# Mutating an antibody against a bacterial sensor protein

A tyrosine on one of the target's helices meets both chains of the starting antibody, with an arginine one turn along and a histidine a turn beyond that. The target sequence comes from the PAS/PAC sensor-containing diguanylate cyclase/phosphodiesterase of *Nitritalea halalkaliphila*, and the binder is an antibody Fv. All structures and binding effects here are computed predictions, not laboratory measurements.

Target: MLGQLFFRVNSEEELAKSRVLLENLFRNSGSLVYIKDLQGRYQEVNPKWTATTGLSPQDVYQKTDAELFPEEIAAQFMYYDTRVRTHAETLEVEEILEQENSKDTRYFISIKFPLYDGVQTMIGTGASPQKSPTENG

Starting design: VH: EVQLVESGGGLVQPGGSLRLSCAASGYTFTNNIINWVRQAPGKGLEWVGWISPKTGRATYAADFKRRFTFSLDTSKSTAYLQMNSLRAEDTAVYYCAKGPSPSPSKEDNLFVWGQGTLVTVSS VL: DIQLTQSPSSLSASVGDRVTITCSASQDVYGVLNWYQQKPGKAPKVLIYFNSKLQSGVPSRFSGSGSGTDFTLTISSLQPEDFATYYCQQLLDPPLTFGQGTKVEIK

Predicted structure:
């Protein structure tokens, strides 16, 4: 009994350490990172994403692209998300983003990919959008 | 200049098999998903499924999962539709169509249909 | 599965008429919807993609609009070459279903 209790406590300590490490990598990434569920609802965004878009994690949690972005742009994002989910593809995508309060069109280079749980069941999609260095137009 | 050309249609008896080809040109074949769509005489359009040239993974509409199989030959920029256990109700024009892919290439970003190939299953 | 219902199934119109065709989805498709034109014996031709974007080479008299579950294809001034059957297709979620079609006939 005590041996199994010590194994459980040790396993929980290793899990907590691993979680802290992964959280530090996510939060300190030089790339924009976001995660969506299977219904396309935002679950996580990192600080780089928030600083670039002006949208906090609280602003986006459980919202779809259609609720956050102009319809034309959101439809494009959702079409490629379906392709990623359906075919288990990793896509490099140039995505157009225009915010209502901005005069400039922003282009993002995104790597979109499927996400899996520990038993290889797809649970959503992840992406690492980056701001284009130059705008053409 | 983007072209999809279907071939391999023809007359086949019920219970028979037939393989259709979709030869693609004018765009990057591996960047773009291939759809198969059919149309029975005098009827509307019916989505059969799609296949990714990058992963080889296919998704089929439920009615076709058991009898139809998609495949690819990327060296020939060609997609295939294998149809087995054919029935009279499978008589239709079969189209392949590409959807867009995000890319600097304008050709990759187009929705394009082939001209179709007729499959006739005599009862 | 997402079902698409087009209305009307057919219509008769004269050259110069404004024509509207509707496509109603069984659930939100978020504008991930295309419109096609098909003439007898020909392959479908894309007119509008992602609800409102005009395919290159398509005349500007064609337009798409709508949101949520309800979408409209409009032909602002019908031309002789526009007599055809029109289909909508949703591309949000497989199976990527089509509407049943709307036949536009000369009156």
């Amino acid at each position: 009994m005590l041996g199994q209790l010590f194994f459980r406590v040790n396993s929980e300590e290793e899990l907590a350490k691993s979680r802290v490490l992964l959280e530090n990598l996510f939060r300190n990434s030089g790339s924009l990172v976001y995660i969506k569920d299977l219904q396309g609802r935002y679950q996580e965004v990192n600080p780089k994403w928030t600083a670039t878009t002006g949208l906090s994690p609280q602003d986006v949690y459980q919202k779809t692209d259609a609720e956050l972005f102009p319809e034309e742009i959101a439809a494009q994002f959702m079409y490629y998300d379906t392709r990623v989910r359906t075919h288990a593809e990793t896509l490099e995508v140039e995505e157009i983003l225009e915010q209502e309060n901005s005069k400039d069109t922003r282009y993002f280079i995104s790597i979109k990919f499927p996400l899996y749980d520990g038993v290889q069941t797809m649970i959503g999609t992840g992406a690492s959008p980056q701001k284009s260095p130059t705008e053409n137009g | 200049e983007v072209q999809l050309v279907e071939s391999g249609g023809g007359l086949v008896q019920p219970g028979g098999s037939l393989r259709l080809s979709c030869a693609a040109s004018g765009y990057t074949f591996t960047n773009n998903i291939i759809n198969w769509v059919r149309q029975a005489p005098g009827k509307g359009l019916e989505w059969v499924g799609w296949i990714s040239p990058k992963t080889g993974r296919a998704t089929y509409a439920a009615d076709f999962k058991r009898r139809f199989t998609f495949s690819l030959d990327t060296s020939k920029s060609t997609a295939y539709l294998q149809m087995n256990s054919l029935r009279a109700e499978d008589t239709a024009v079969y189209y392949c169509a590409k959807g867009p892919s995000p890319s600097p290439s304008k050709e990759d970003n187009l929705f394009v249909w082939g001209q179709g190939t007729l499959v006739t299953v005599s009862s | 599965d997402i079902q698409l219902t087009q209305s009307p199934s057919s219509l008769s119109a004269s050259v110069g008429d404004r024509v509207t065709i509707t496509c109603s989805a069984s659930q939100d498709v978020y504008g991930v919807l295309n419109w096609y034109q098909q003439k007898p014996g020909k392959a479908p031709k894309v007119l509008i993609y992602f609800n409102s974007k005009l395919q290159s080479g398509v005349p500007s008299r064609f337009s798409g609009s709508g949101s949520g579950t309800d979408f409209t294809l409009t032909i602002s001034s019908l031309q002789p070459e526009d007599f055809a059957t029109y289909y909508c297709q949703q591309l949000l979620d497989p199976p990527l279903t089509f509407g049943q079609g709307t036949k536009v006939e000369i009156k």

Binder residues carry H: (heavy chain) or L: (light chain), and target residues have no prefix. Numbering is sequential along each chain. Each mutant is made from and compared with the baseline, the best design so far.

## L:F50T

In CDR-L2, L:Phe50 rests against the helical residues Ala75, Gln76 and Tyr79. Would threonine here hurt how the binder sticks?

Prediction: Yes, it is expected to hurt badly, and the baseline stays. No reliable complex emerges. Threonine is probably too small to cover the surface beneath the ring.

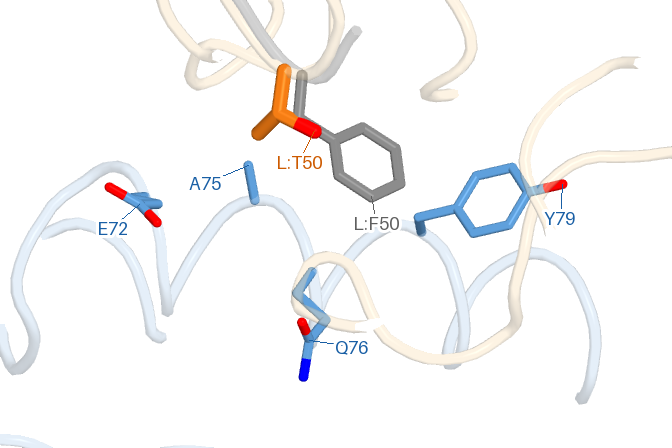
L:F50T overlaid on the baseline pose, with the old side chain gray, the new one orange, and target residues Glu72, Ala75, Gln76 and Tyr79 blue. In every panel, a dashed line is a polar contact in that particular model; only those that persist from model to model count as bonds in the text.

## H:I51V/H:P102K

H:Ile51 in CDR-H2 grazes His87, while H:Pro102 in CDR-H3 lies against Tyr80 and Val93. With valine and lysine in their places, would the binder lose grip?

Prediction: Yes, its grip should loosen, so neither is kept. The mutant cannot be placed confidently. Losing proline's rigidity may matter, but the two effects cannot be separated.

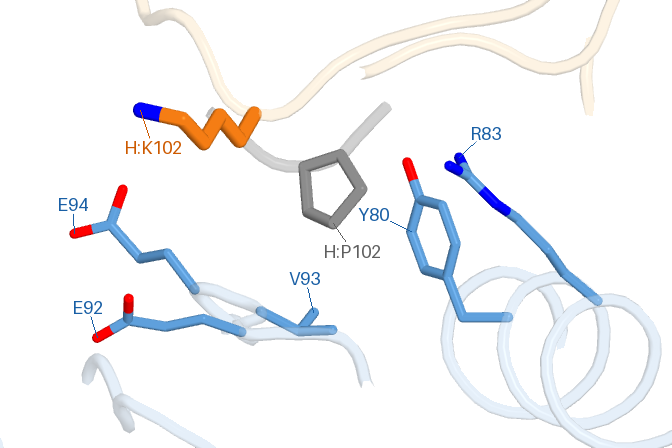
H:P102K overlaid on the baseline pose near Tyr80, Val93 and Glu94.

## H:N31D

H:Asn31 in CDR-H1 makes a backbone hydrogen bond to Arg83. With aspartate here, is binding more or less avid?

Prediction: More avid, it seems, and this becomes the baseline. The bond persists, although L:Lys53 stops packing against Glu72 and L:Asp93 loses its salt bridge to Arg85. Negative charge near Arg83 may explain the gain.

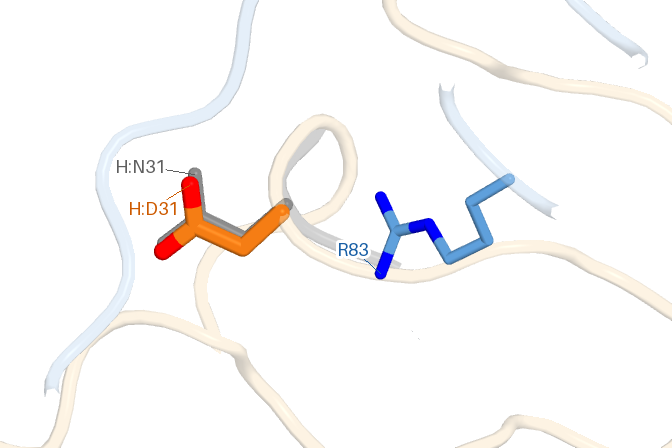
H:N31D beside Arg83.

## H:S52N/L:F50W

H:Ser52 in CDR-H2 touches His87 and hydrogen-bonds to Glu89, while L:Phe50 covers Gln76 and Tyr79. What is the binding outcome with asparagine and tryptophan, respectively?

Prediction: Greatly impaired binding is expected, and both are dropped. No dependable pose is found. Either larger side chain could crowd its neighbours.

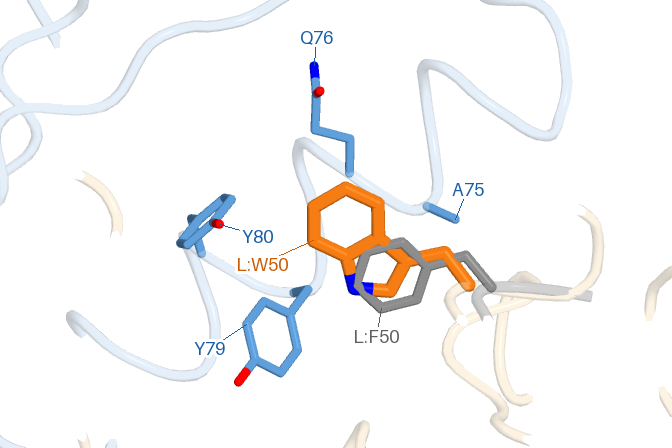
L:F50W with Ala75, Gln76, Tyr79 and Tyr80.

## L:L91D

L:Leu91 in CDR-L3 leans on Tyr79. Would aspartate hurt binding?

Prediction: Yes, it is predicted to hurt, so leucine stays. Aspartate still touches Tyr79 and gains a salt bridge and backbone hydrogen bond to Arg83, but H:Asp31 loses its bond to that arginine. Burying a charge beside the ring probably costs more than the new pairing repays.

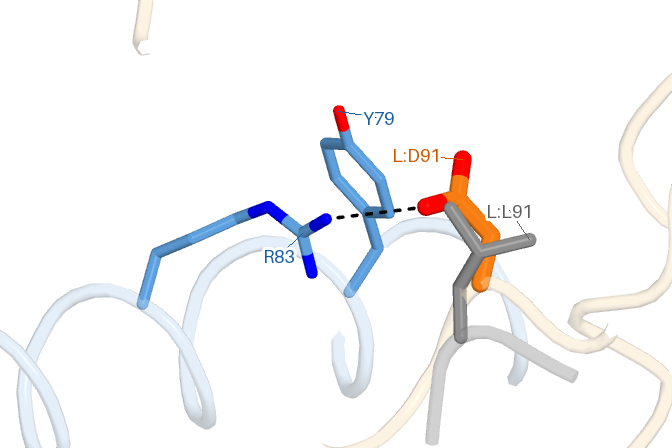
L:L91D with Tyr79 and Arg83.

## H:I33V

H:Ile33 in CDR-H1 sits against Arg83 and His87. If it became valine, would the binder lose grip?

Prediction: No, its modelled grip tightens, giving a new baseline. Valine touches the same residues, so the contacts do not explain the gain. A smaller side chain may simply fit more easily.

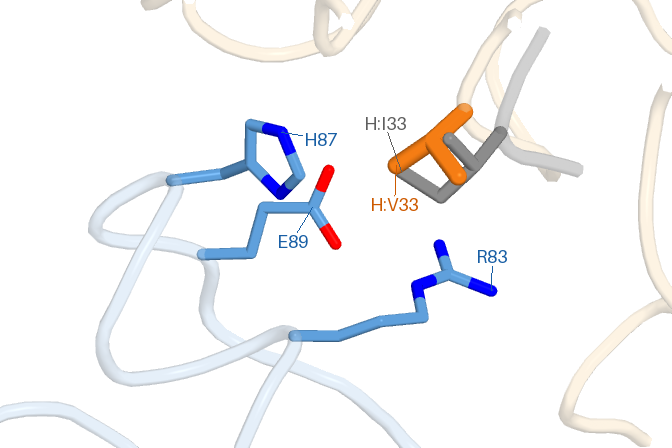
H:I33V with Arg83, His87 and Glu89.

## H:P104L

H:Pro104 in CDR-H3 contacts Glu94 on a target strand. With leucine here, does the binder hold more or less avidly?

Prediction: Apparently neither, and proline stays. Leucine keeps that contact, adds a backbone hydrogen bond to Glu94 and reaches Ile96. A floppier loop may offset these additions.

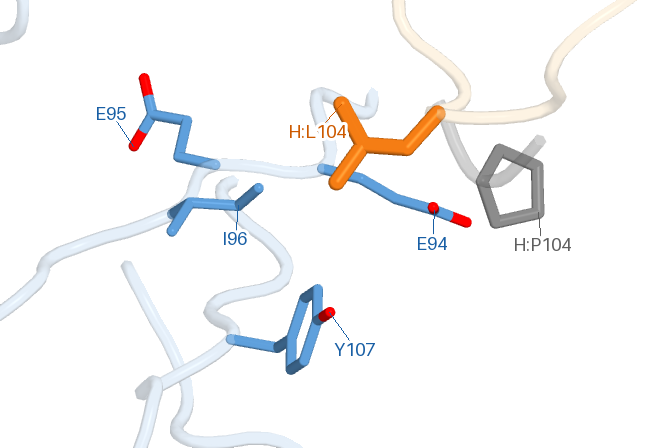
H:P104L near Glu94 and Ile96, with the baseline overlaid on the mutant's pose.

## L:L92R

L:Leu92 in CDR-L3 touches Met78 and makes a backbone hydrogen bond to Thr82. How does binding fare with arginine?

Prediction: Computed binding is essentially unchanged, and the baseline stands. The Met78 contact goes, the backbone bond remains, and L:Asp93 regains its salt bridge to Arg85. The backbone may matter more here than the side chain.

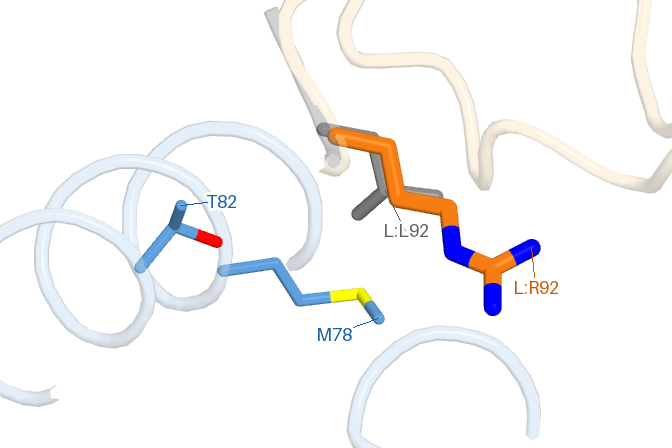
L:L92R with Met78 and Thr82.

## H:K106N/L:F50R

H:Lys106 in CDR-H3 only brushes Tyr107, while L:Phe50 lies on Gln76 and Tyr79. Would asparagine and arginine, respectively, hurt how the binder sticks?

Prediction: Yes, severe harm is expected, and neither is kept. The pose is too uncertain to read. Trading the ring for a charge is a plausible cause, though this pair does not isolate it.

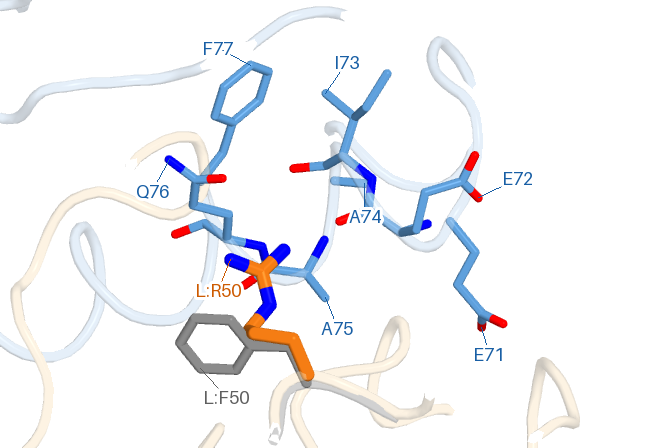
L:F50R overlaid on the baseline pose near Glu72, Ala75 and Gln76.

## H:D31E

H:Asp31 bonds to Arg83 through its backbone. If it were lengthened to glutamate, would the binder lose grip?

Prediction: No, its grip should stay about the same, and aspartate remains. The backbone bond survives, consistent with charge mattering more here than length.

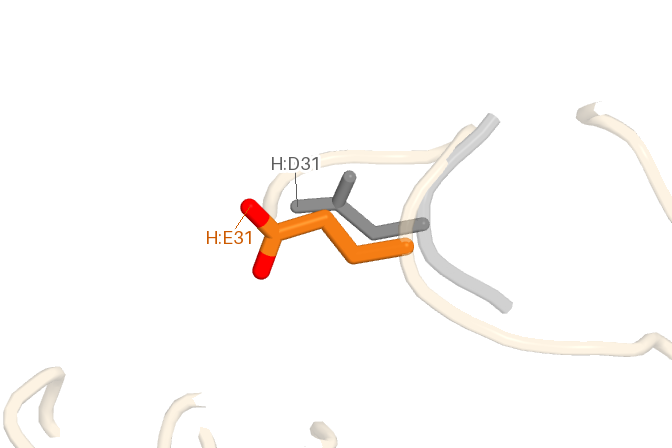
H:D31E, with no target residue near enough to draw.

## H:G99D

H:Gly99 in CDR-H3 scarcely reaches Tyr79. With aspartate here, is binding more or less avid?

Prediction: More avid, it appears, and the mutant becomes the baseline. Aspartate hydrogen-bonds to Tyr79, forms a salt bridge with Arg83 and nestles against both. H:Trp50 now meets Tyr79 too. The carboxylate probably fills vacant space without sacrificing an existing side chain's packing.

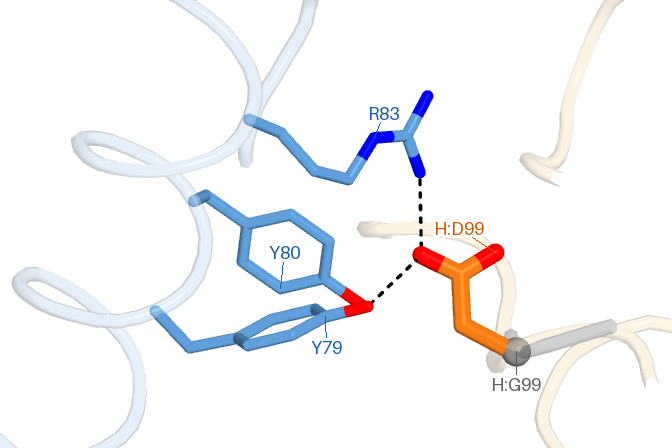
H:G99D with Tyr79, Tyr80 and Arg83.

## H:R57K/L:F50Y

H:Arg57 in CDR-H2 lies along His87, and L:Phe50 contacts Gln76 and Tyr79. What is the binding outcome with lysine and tyrosine, respectively?

Prediction: Little change is expected, so the baseline holds. Both retain those contacts, with lysine adding Ala88 and tyrosine adding Ala75. Preserving the positive charge and the six-membered ring probably makes the pair tolerable.

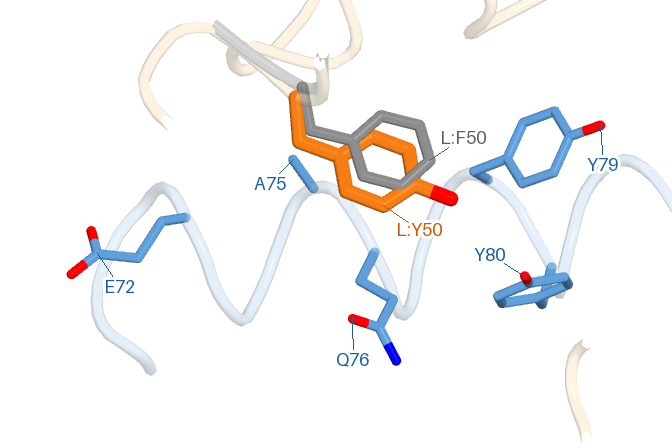
L:F50Y with Ala75, Gln76 and Tyr79.

## L:L91I

L:Leu91 presses against Tyr79. Would its isomer, isoleucine, hurt binding?

Prediction: Yes, it should hurt, and leucine is retained. Isoleucine still meets Tyr79, but H:Pro100 loses its backbone hydrogen bond to Tyr80 and H:Pro104 leaves Glu94. Branching closer to the backbone may shift how CDR-H3 sits.

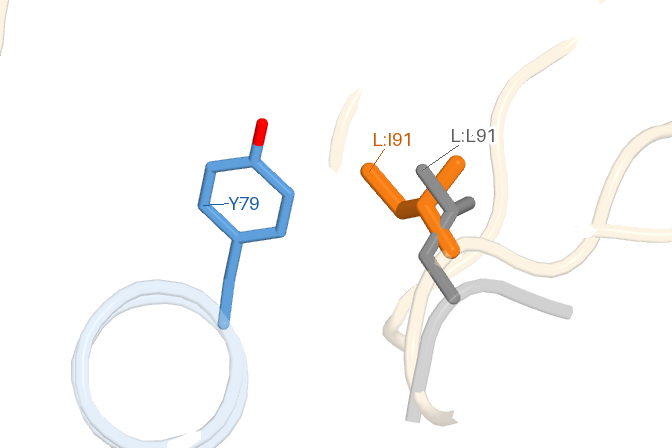
L:L91I beside Tyr79.

## L:L92T

L:Leu92 contacts Met78 and bonds to Thr82 through its backbone. If it became threonine, would the binder lose grip?

Prediction: No, its modelled grip is about the same, and the baseline stays. The Met78 contact disappears, as does that between H:Pro104 and Glu94. The Thr82 bond persists, again suggesting that the backbone does the work.

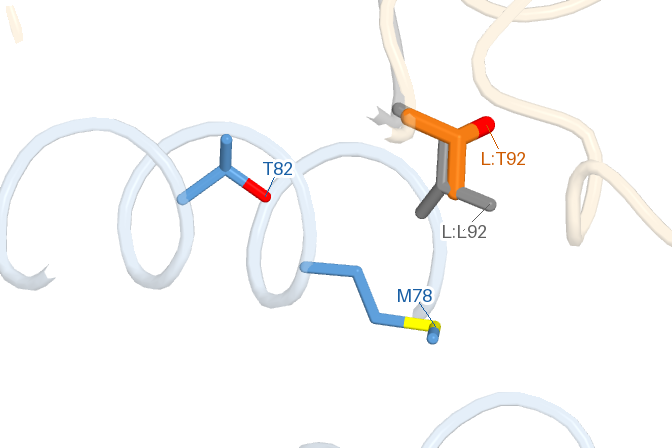
L:L92T with Met78 and Thr82.

## H:T59D/H:S103T

H:Thr59 in CDR-H2 skims Thr86, and H:Ser103 in CDR-H3 just reaches Glu94. With aspartate and threonine in their places, is binding more or less avid?

Prediction: More avid, it seems, and both enter the baseline. H:Asp59 settles against Thr86 and H:Thr103 against Glu92. His87 gains a backbone hydrogen bond from H:Arg57 but loses contact with H:Val33. Closer packing may explain the gain, though neither mutation can be credited alone.

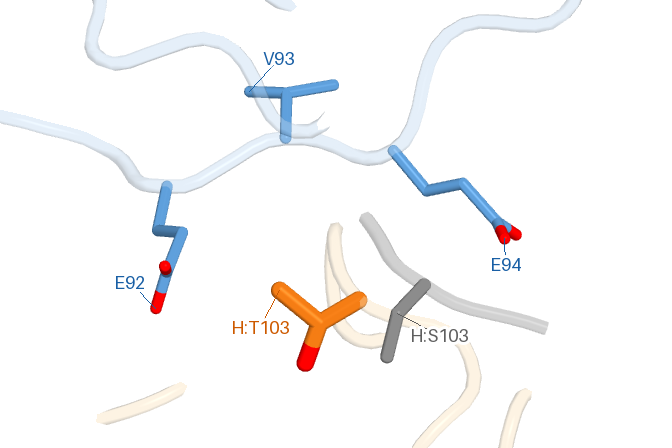
H:S103T with Glu92, Val93 and Glu94.

## H:D99E

H:Asp99 touches and hydrogen-bonds to Tyr79 and forms a salt bridge with Arg83. How does binding fare with glutamate?

Prediction: Computed binding is impaired, so aspartate stays. Glutamate keeps the Tyr79 interactions but loses the salt bridge. H:Trp50 also parts from Tyr79, and H:Pro100 loses its bond to Tyr80. The extra methylene probably misplaces the charge.

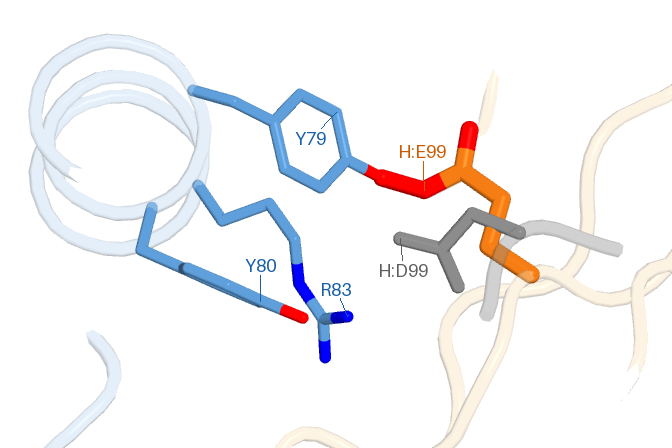
H:D99E with Tyr79, Tyr80 and Arg83.

## L:F50R

L:Phe50 rests on Gln76 and Tyr79. Would arginine, as the only mutation, hurt how the binder sticks?

Prediction: Yes, it is predicted to hurt, and phenylalanine stays. Arginine contacts Ala75 and Gln76 but leaves Tyr79, as does H:Trp50. A salt bridge gained between L:Lys53 and Glu72 apparently cannot replace the aromatic packing.

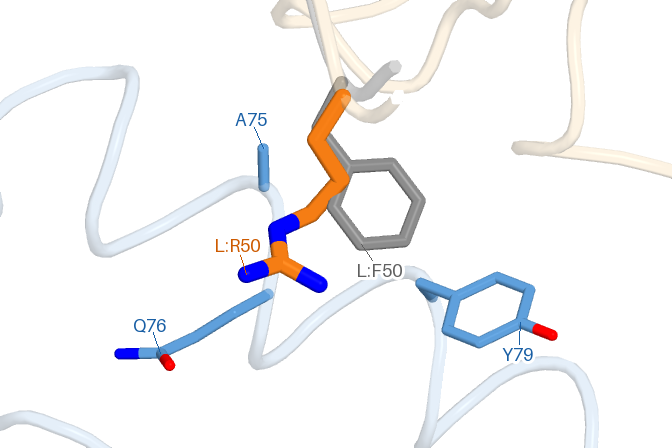
L:F50R with Ala75, Gln76 and Tyr79.

## H:N31D/H:I33V/H:T59D/H:G99D/H:S103T

The best design carries these heavy-chain mutations with the original light chain, and is predicted to bind far better than the start. Its interface is modelled with confidence.

Final design: VH: EVQLVESGGGLVQPGGSLRLSCAASGYTFTDNVINWVRQAPGKGLEWVGWISPKTGRADYAADFKRRFTFSLDTSKSTAYLQMNSLRAEDTAVYYCAKDPSPTPSKEDNLFVWGQGTLVTVSS VL: DIQLTQSPSSLSASVGDRVTITCSASQDVYGVLNWYQQKPGKAPKVLIYFNSKLQSGVPSRFSGSGSGTDFTLTISSLQPEDFATYYCQQLLDPPLTFGQGTKVEIK

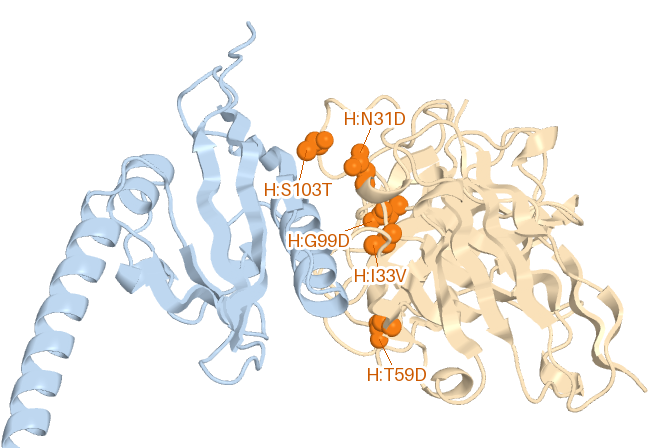
The final complex, with the target pale blue, the binder pale orange and the mutated side chains as orange spheres.

## What this target wants from a binder

Around Tyr79, the predictions favor closely fitted aromatic and aliphatic side chains: L:Phe50 (or probably tyrosine), L:Leu91, L:Val32 and H:Trp50. Near Arg83 they favor well-placed acids, specifically aspartate at H:99 and either aspartate or glutamate at H:31, alongside the compact H:Val33.

CDR-H2 covers Thr86 through Glu89, while the proline-rich CDR-H3 lies along the strand from Glu92 to Glu94. In these loops, H:Asp59 and H:Thr103 are favored as a pair. L:92 and H:104 appear tolerant of the replacements tried.

The predictions argue against threonine or arginine at L:50, aspartate or isoleucine at L:91, and lengthening the acid at H:99. Tryptophan at L:50, asparagine at H:52 and lysine at H:102 also call for caution, though each appears only in a double mutant.